A nanobody against a bacterial SCP orthologue domain

The surface covered by this nanobody lay on a small, helix-bearing stretch of a bacterial SCP orthologue domain-containing protein from Actinomycetes. All structures and effects described here came from structure prediction, and real binding may differ.

Target sequence: MRDAVRVLLGALADLAPGRSVEVRVPPYGAIQCVAGPRHTRGTPPNVIETDPRTWIDLATGRSSWADAVNSGRVRASGNRADLTPYLPLAGRTPTAGAAGEA

Starting nanobody: QVQLVESGGGLVQAGGSLRLSCAASGFTSSFRINHWYRQAPGKEREWVAAIISAIGYTHYADSVKGRFTISRDNAKNTVYLQMNSLKPEDTAVYYCNVFRISRGGGAYDYWGQGTQVTVSS

This is the structural model for those sequences.
Amino acid sequence: MRDAVRVLLGALADLAPGRSVEVRVPPYGAIQCVAGPRHTRGTPPNVIETDPRTWIDLATGRSSWADAVNSGRVRASGNRADLTPYLPLAGRTPTAGAAGEA
Amino acid sequence: QVQLVESGGGLVQAGGSLRLSCAASGFTSSFRINHWYRQAPGKEREWVAAIISAIGYTHYADSVKGRFTISRDNAKNTVYLQMNSLKPEDTAVYYCNVFRISRGGGAYDYWGQGTQVTVSS
């Protein structure tokens, strides 16, 4: 589980490089990601915190971002703390159905 | 050019087994997650299983856990889905997918054309 959490966090950081959002998955790791203004002292940070199982579920596509936030399995604070554009680390839903991507 | 070719689908009776293969070619060294998806007629495509290629970590949908096993043969660059205790509700076209991230943040999706699995009662 630890290795999976850390590998998937690294993949998110590579997919969306930046320092505007912090993603925390205690006890195994944390990263900064997403382009934009980085946190400055005196302003609320953009922070996402979740548990290791929920993180793996989100990254593989077993759970959706909306469901995880609505159920309280993800805590997201700050105006930019939304990973919907980047998750899952899985194939985008094809518009062409059974034929796959063209 | 990257190519994914699924094989191993067919007609099988309930309780039976099939092994699907997804042979990949044209990949360079990069982060990859291999997925299996399935789509039954008139339904949305459903995620089935994933394997994180570098570490061999596997993850499953609740509907298939304990019955299906995803695996990889590094020498053949092939991902498998062993499907046991098949049920009529497993009838679908099964797709393999590779999600790849290049250095610098490029995300790439690759899909096979699918293989039909039909489970008769």

Residues are numbered sequentially along each chain, without an antibody scheme. At the outset, the binder's F31 and I33 (CDR1) rested on L8 of the target's first helix, and its I52 (CDR2) on the neighbouring V7. Every substitution below was in the binder.

1. F99Y+D109Y was predicted to diminish binding sharply. Neither CDR3 residue had held a consistent contact, and with two tyrosines the model could not place the nanobody reliably. The starting contacts did not explain this loss.

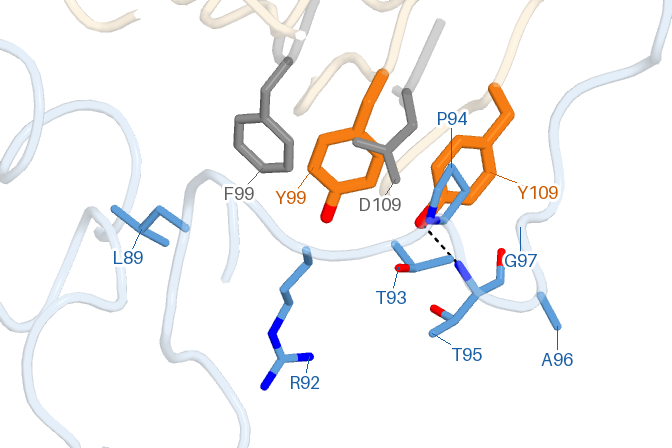
F99Y+D109Y near target L89 and R92 to G97, with old side chains gray, new ones orange and target residues blue. Only one of the repeated predictions is pictured each time, with dashes for its possible hydrogen bonds; the description keeps to bonds found in a majority of the models.

2. For I52L+F99T, the prediction was again a large drop in binding. I52 had leaned on target V7, while F99 had no regular partner, and the variant found no dependable pose. Altered branching at 52 may have spoiled the fit, but the loss of the ring at 99 could not be excluded.

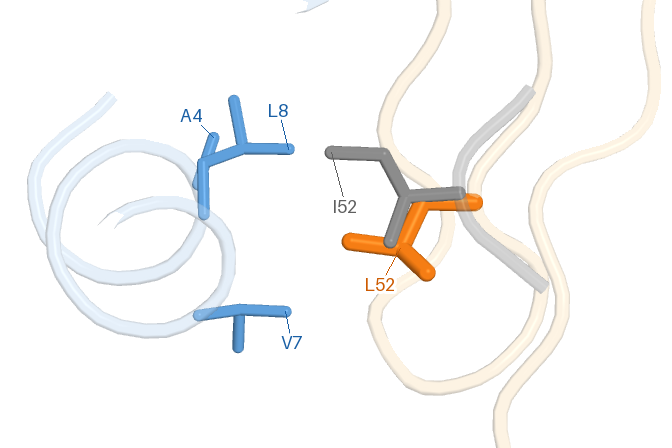
I52L, laid onto the earlier pose, beside target A4, V7 and L8.

3. F31I was predicted to diminish binding. The CDR1 phenylalanine had lain against target L8, whereas the isoleucine met T60 and A90 in a shifted pose. A broad ring probably suited the helix better than a shorter, branched side chain.

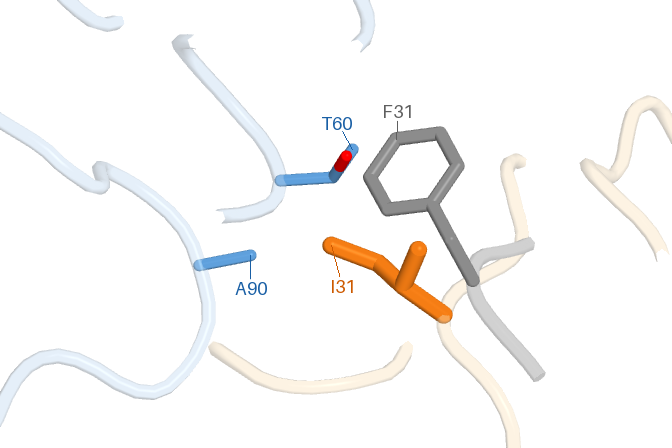
F31I with target T60 and A90, the old binder laid onto the new pose.

4. N34M+A54S was predicted to boost binding and became the current lead. Position 34 in CDR1 had no persistent contact before or after, and the new CDR2 serine only grazed target V7. The nanobody repositioned, however, bringing framework W47 against target G61. That repositioning may explain the gain, which neither substitution could claim alone.

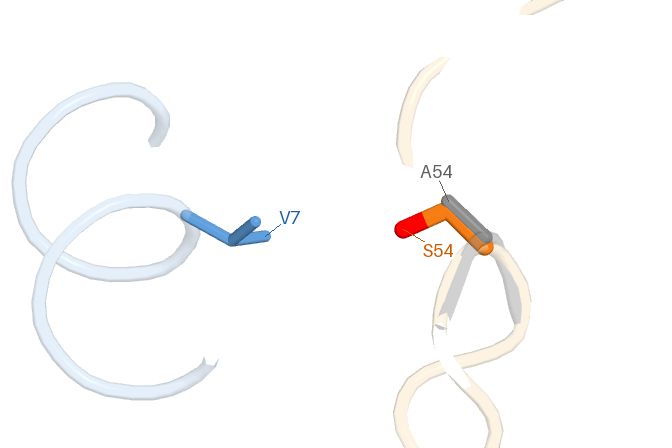
A54S beside target V7.

5. With D109H, predicted binding fell steeply. In the current lead, this CDR3 aspartate sat against target G91, and the histidine variant could not be placed with confidence. A small, acidic side chain may have fitted this loop, next to R92, better than a ring.

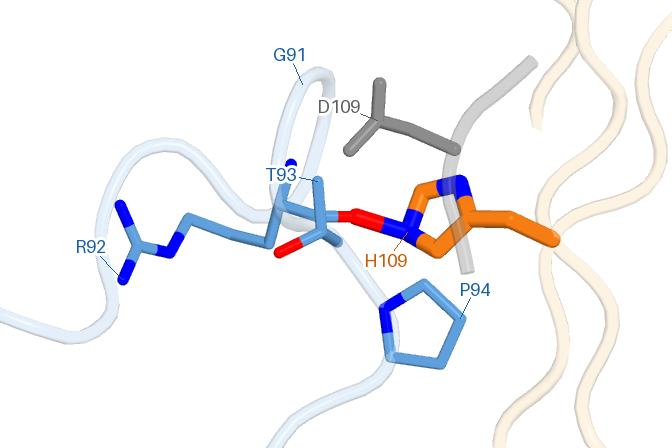
D109H near target G91, R92, T93 and P94.

6. Y57M+I101V was expected to diminish binding greatly. Y57 in CDR2 had covered target A4 and I56, and I101 in CDR3 had reached A11, D14 and L15. No reliable pose remained. Exchanging a flat ring for a flexible chain and shortening the isoleucine could each have weakened nonpolar packing.

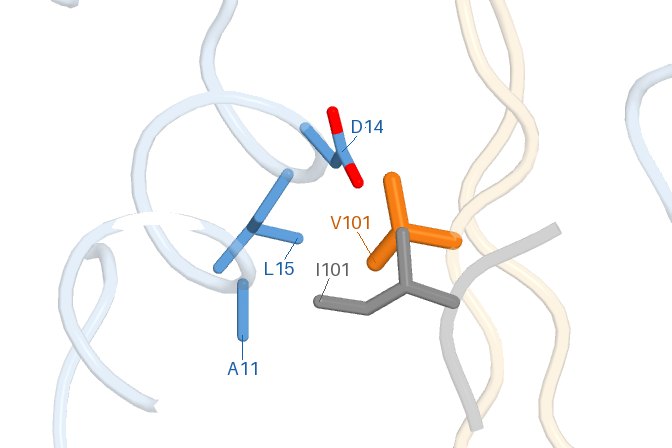
I101V beside target A11, D14 and L15.

7. A large loss of binding was also predicted for I52T+Y57L. The binder's I52 had nestled against target A4 and L8, and Y57 against A4 and I56; the variant had no well-defined placement. Threonine brought a hydroxyl to a greasy patch and leucine lacked an aromatic face, so either may have been responsible.

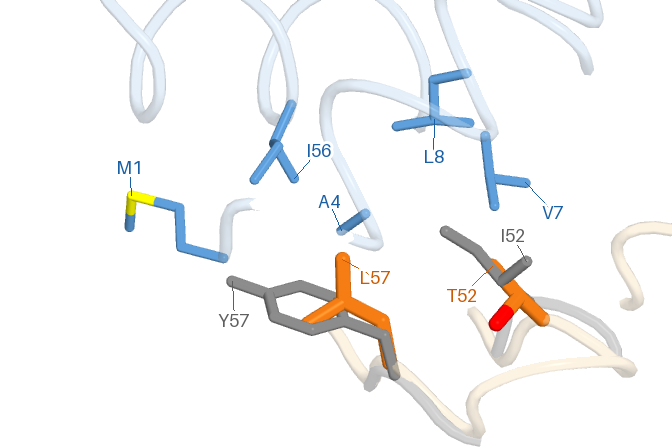
I52T+Y57L, laid onto the earlier pose, with target A4, V7, L8 and I56.

8. N97Y was predicted to diminish binding severely. The CDR3 asparagine had hydrogen-bonded to the backbone of target G91, and with tyrosine the pose became uncertain. A short amide suits an exposed backbone, and the much longer ring probably could not reproduce its geometry.

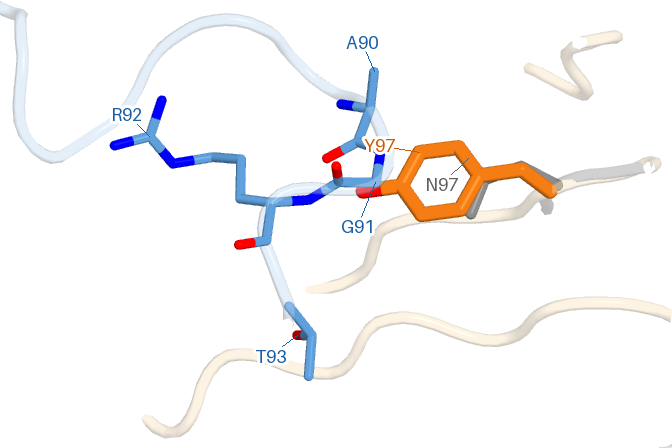
N97Y, laid onto the earlier pose, near target A90, G91, R92 and T93.

9. F99L+Y108K lowered predicted binding. In CDR3, L99 kept the phenylalanine's contacts with target L89 and A90, but K108 lost the tyrosine's contact with E101, despite their opposite charges. Binder R32 gained a salt bridge to D14, I33 reached L8 and Y37 reached G91. These apparently did not offset losses on the first helix, where binder F31 left V7 and A11, and I55 left V7.

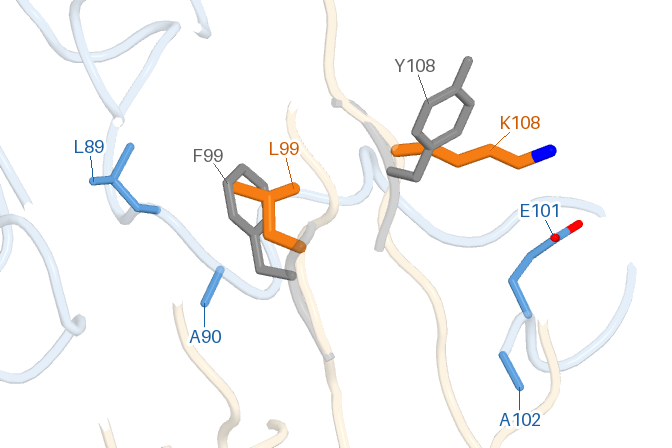
F99L+Y108K with target L89, A90, E101 and A102.

10. I52Q was predicted to diminish binding drastically. The isoleucine's contacts with target A4 and L8 gave way to an unresolved pose. As a lone substitution, it showed that this position mattered, presumably because a polar amide is costly to bury against alanine and leucine.

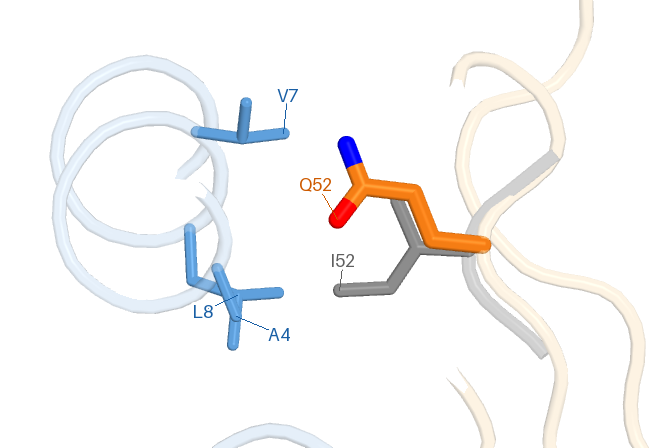
I52Q, laid onto the earlier pose, beside target A4, V7 and L8.

11. Y57D, too, brought a steep fall in predicted binding. The ring that had spanned target A4 and I56 was gone, and the model settled on no trustworthy arrangement. Aspartate probably offered too little surface and put a charge against nonpolar side chains.

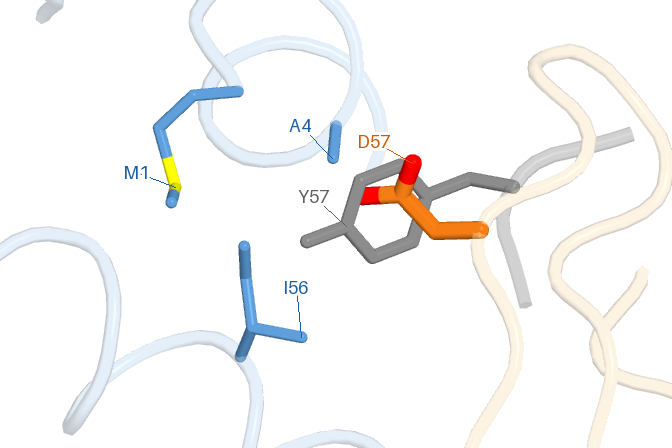
Y57D near target M1, A4 and I56.

12. S54G was predicted to diminish binding. The serine's light touch on target V7 disappeared, as did the contact between binder W47 and target G61. Because the effect reached beyond position 54, glycine may have loosened CDR2 and changed how the nanobody sat.

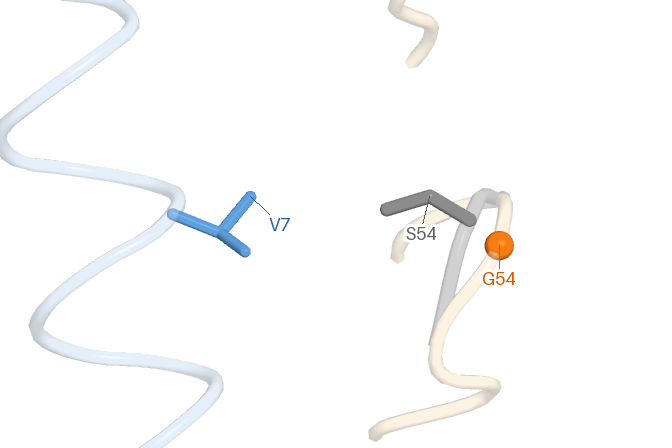
S54G beside target V7.

13. F99L+Y108L was expected to diminish binding heavily. L99 held target L89 but lost A90, while L108 preserved the contact with E101. Binder I33 gained L8 and I52 gained V7, but K65 came close to target R62, a potentially repulsive pairing. Keeping the E101 contact was evidently not enough.

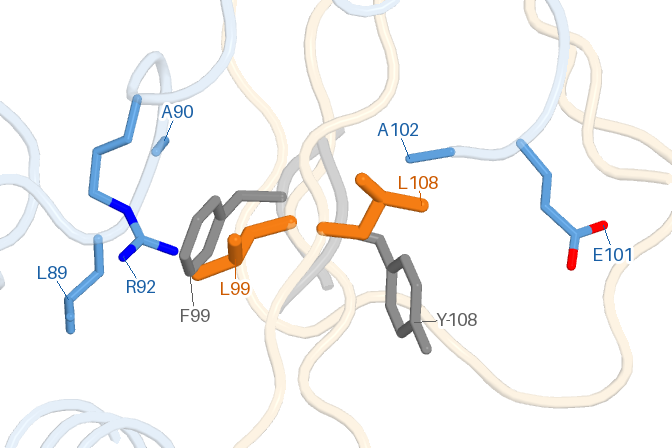
F99L+Y108L with target L89, A90, R92 and E101.

14. Predicted binding also declined with F99L+Y108H, though less steeply. L99 retained target L89 and A90, H108 let go of E101, and binder I33 picked up L8. Every F99L variant had trailed the current lead, hinting that the ring mattered, but each had also lost Y108.

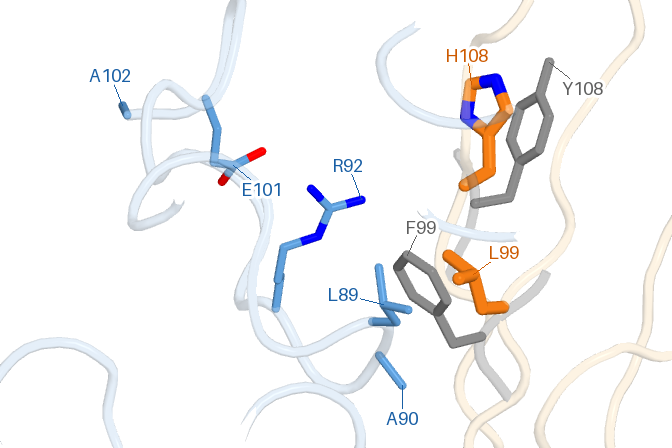
F99L+Y108H with target L89, A90, R92 and E101.

15. G106Q was predicted to boost binding and was carried forward. Neither residue at this CDR3 position engaged the target consistently, so contacts did not explain the gain. Replacing glycine may have restrained the loop.

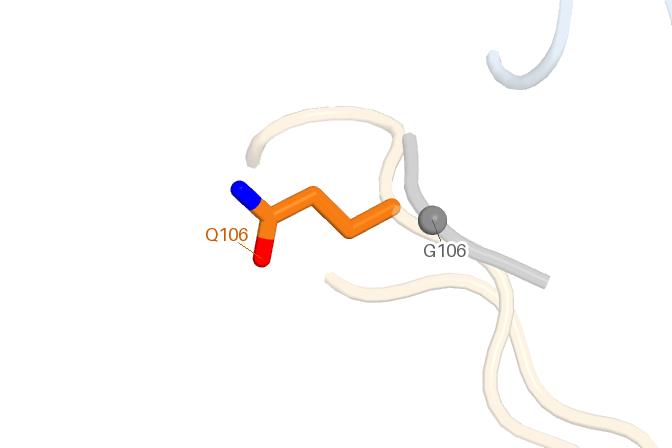
G106Q, with no target residue close enough to be drawn.

16. Y57F+H59N raised predicted binding and became the current lead. F57 kept the tyrosine's contacts with target A4 and I56, suggesting that the hydroxyl was dispensable. Also in CDR2, H59 had lain against target R53, I56, T60 and R62 and hydrogen-bonded to D57. N59 hydrogen-bonded to R53, D57 and T60 while still resting on T60. An amide that both donates and accepts seemed well matched to this polar patch, although the substitutions were not tested separately.

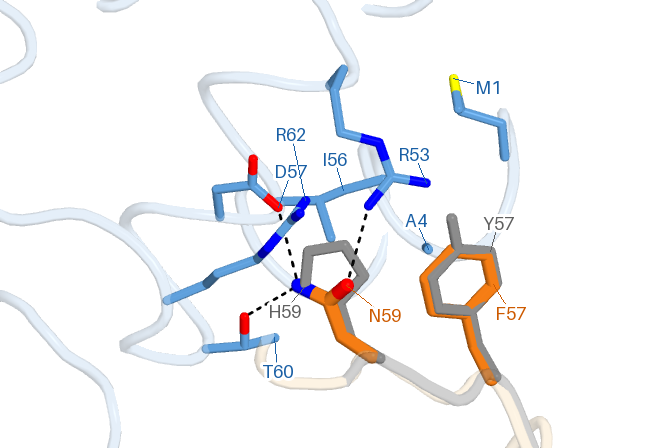
Y57F+H59N with target A4, R53, I56, D57, T60 and R62.

17. For A50Q, the model predicted a major loss of binding. The CDR2 alanine had sat against target T60, and glutamine kept that contact and added a hydrogen bond. Yet binder I33 and H35 lost T60, and F31 lost L89. The longer side chain probably crowded out its neighbours, costing more than the new bond returned.

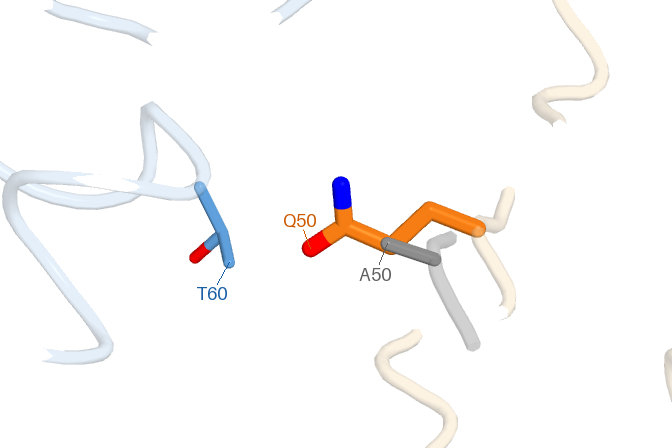
A50Q beside target T60.

18. I52V+F99Y was predicted to diminish binding sharply. In a shifted pose, V52 only brushed target L8 and T60, where isoleucine had fitted against A4 and L8, and Y99 met P88 instead of L89 and A90. Binder H35 and N97 lost their hydrogen bonds to the L89 and G91 backbone, and I55 left D3. Either the smaller side chain or the added hydroxyl could have started the slip.

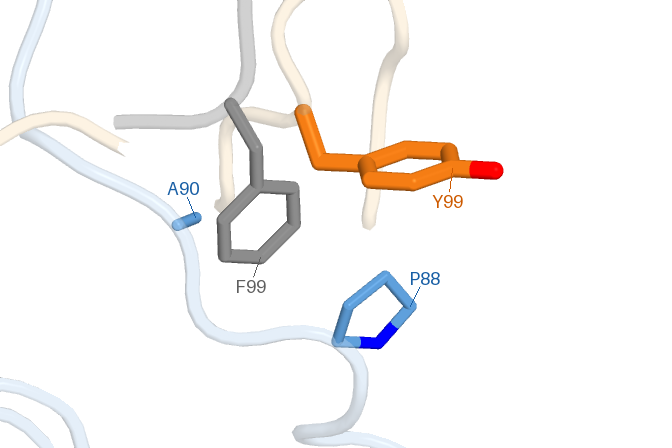
F99Y with target P88 and A90, the old binder laid onto the new pose.

19. N59H+D109Q cut predicted binding severely. N59 had bonded to target R53, D57 and T60, and D109 had touched G91; the variant lacked a credible pose. Earlier leads had tolerated H59, which cast more suspicion on D109Q without isolating it.

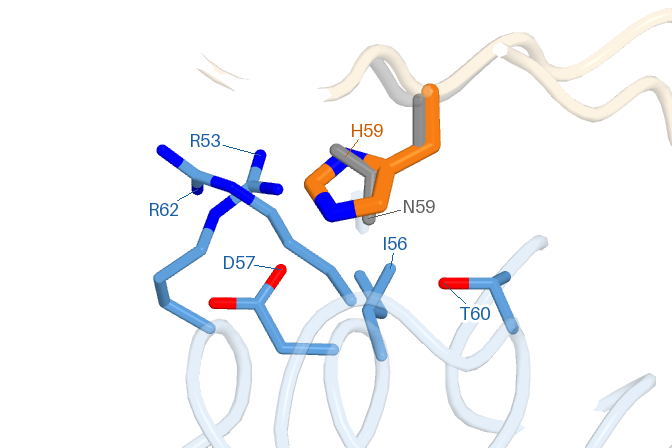
N59H, laid onto the earlier pose, with target R53, I56, D57, T60 and R62.

The best design was variant 16, carrying N34M+A54S+Y57F+H59N+G106Q. It had a confidently modelled interface and was predicted to bind far better than the starting nanobody.

Final nanobody: QVQLVESGGGLVQAGGSLRLSCAASGFTSSFRIMHWYRQAPGKEREWVAAIISSIGFTNYADSVKGRFTISRDNAKNTVYLQMNSLKPEDTAVYYCNVFRISRGGQAYDYWGQGTQVTVSS

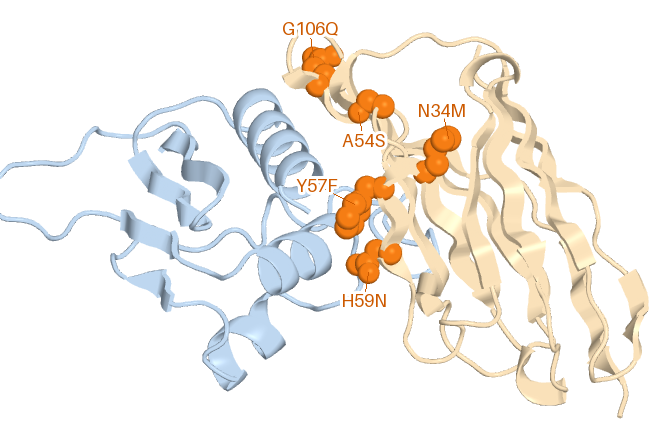
The final complex, with the target pale blue, the binder pale orange and side chains that differ from the start as orange spheres.

On the target's first helix, the predictions favored nonpolar cover: binder F31 over V7, L8 and A11, I52 against A4 and L8, and an aromatic ring at 57 bridging A4 and I56, supported by I55 and I101. Around target T60 they favored a small residue at 50, leaving room for binder I33 and H35, and a short amide at 59, introduced together with F57, to meet R53, D57 and T60. Framework W47, Y60 and D62 extended this patch to target G61 and R62, with D62 forming a salt bridge to the arginine.

Along the target loop from L89 to G91, the favored arrangement had binder H35 and N97 bonded to the backbone, F99 against L89 and A90, and D109 and W111 beside G91. The predictions argued against polar residues at 52, charge at 57, bulk at 50 or 97, glycine at 54, and replacing F31 or D109. They also favored keeping F99 and Y108, although these were changed only in combinations.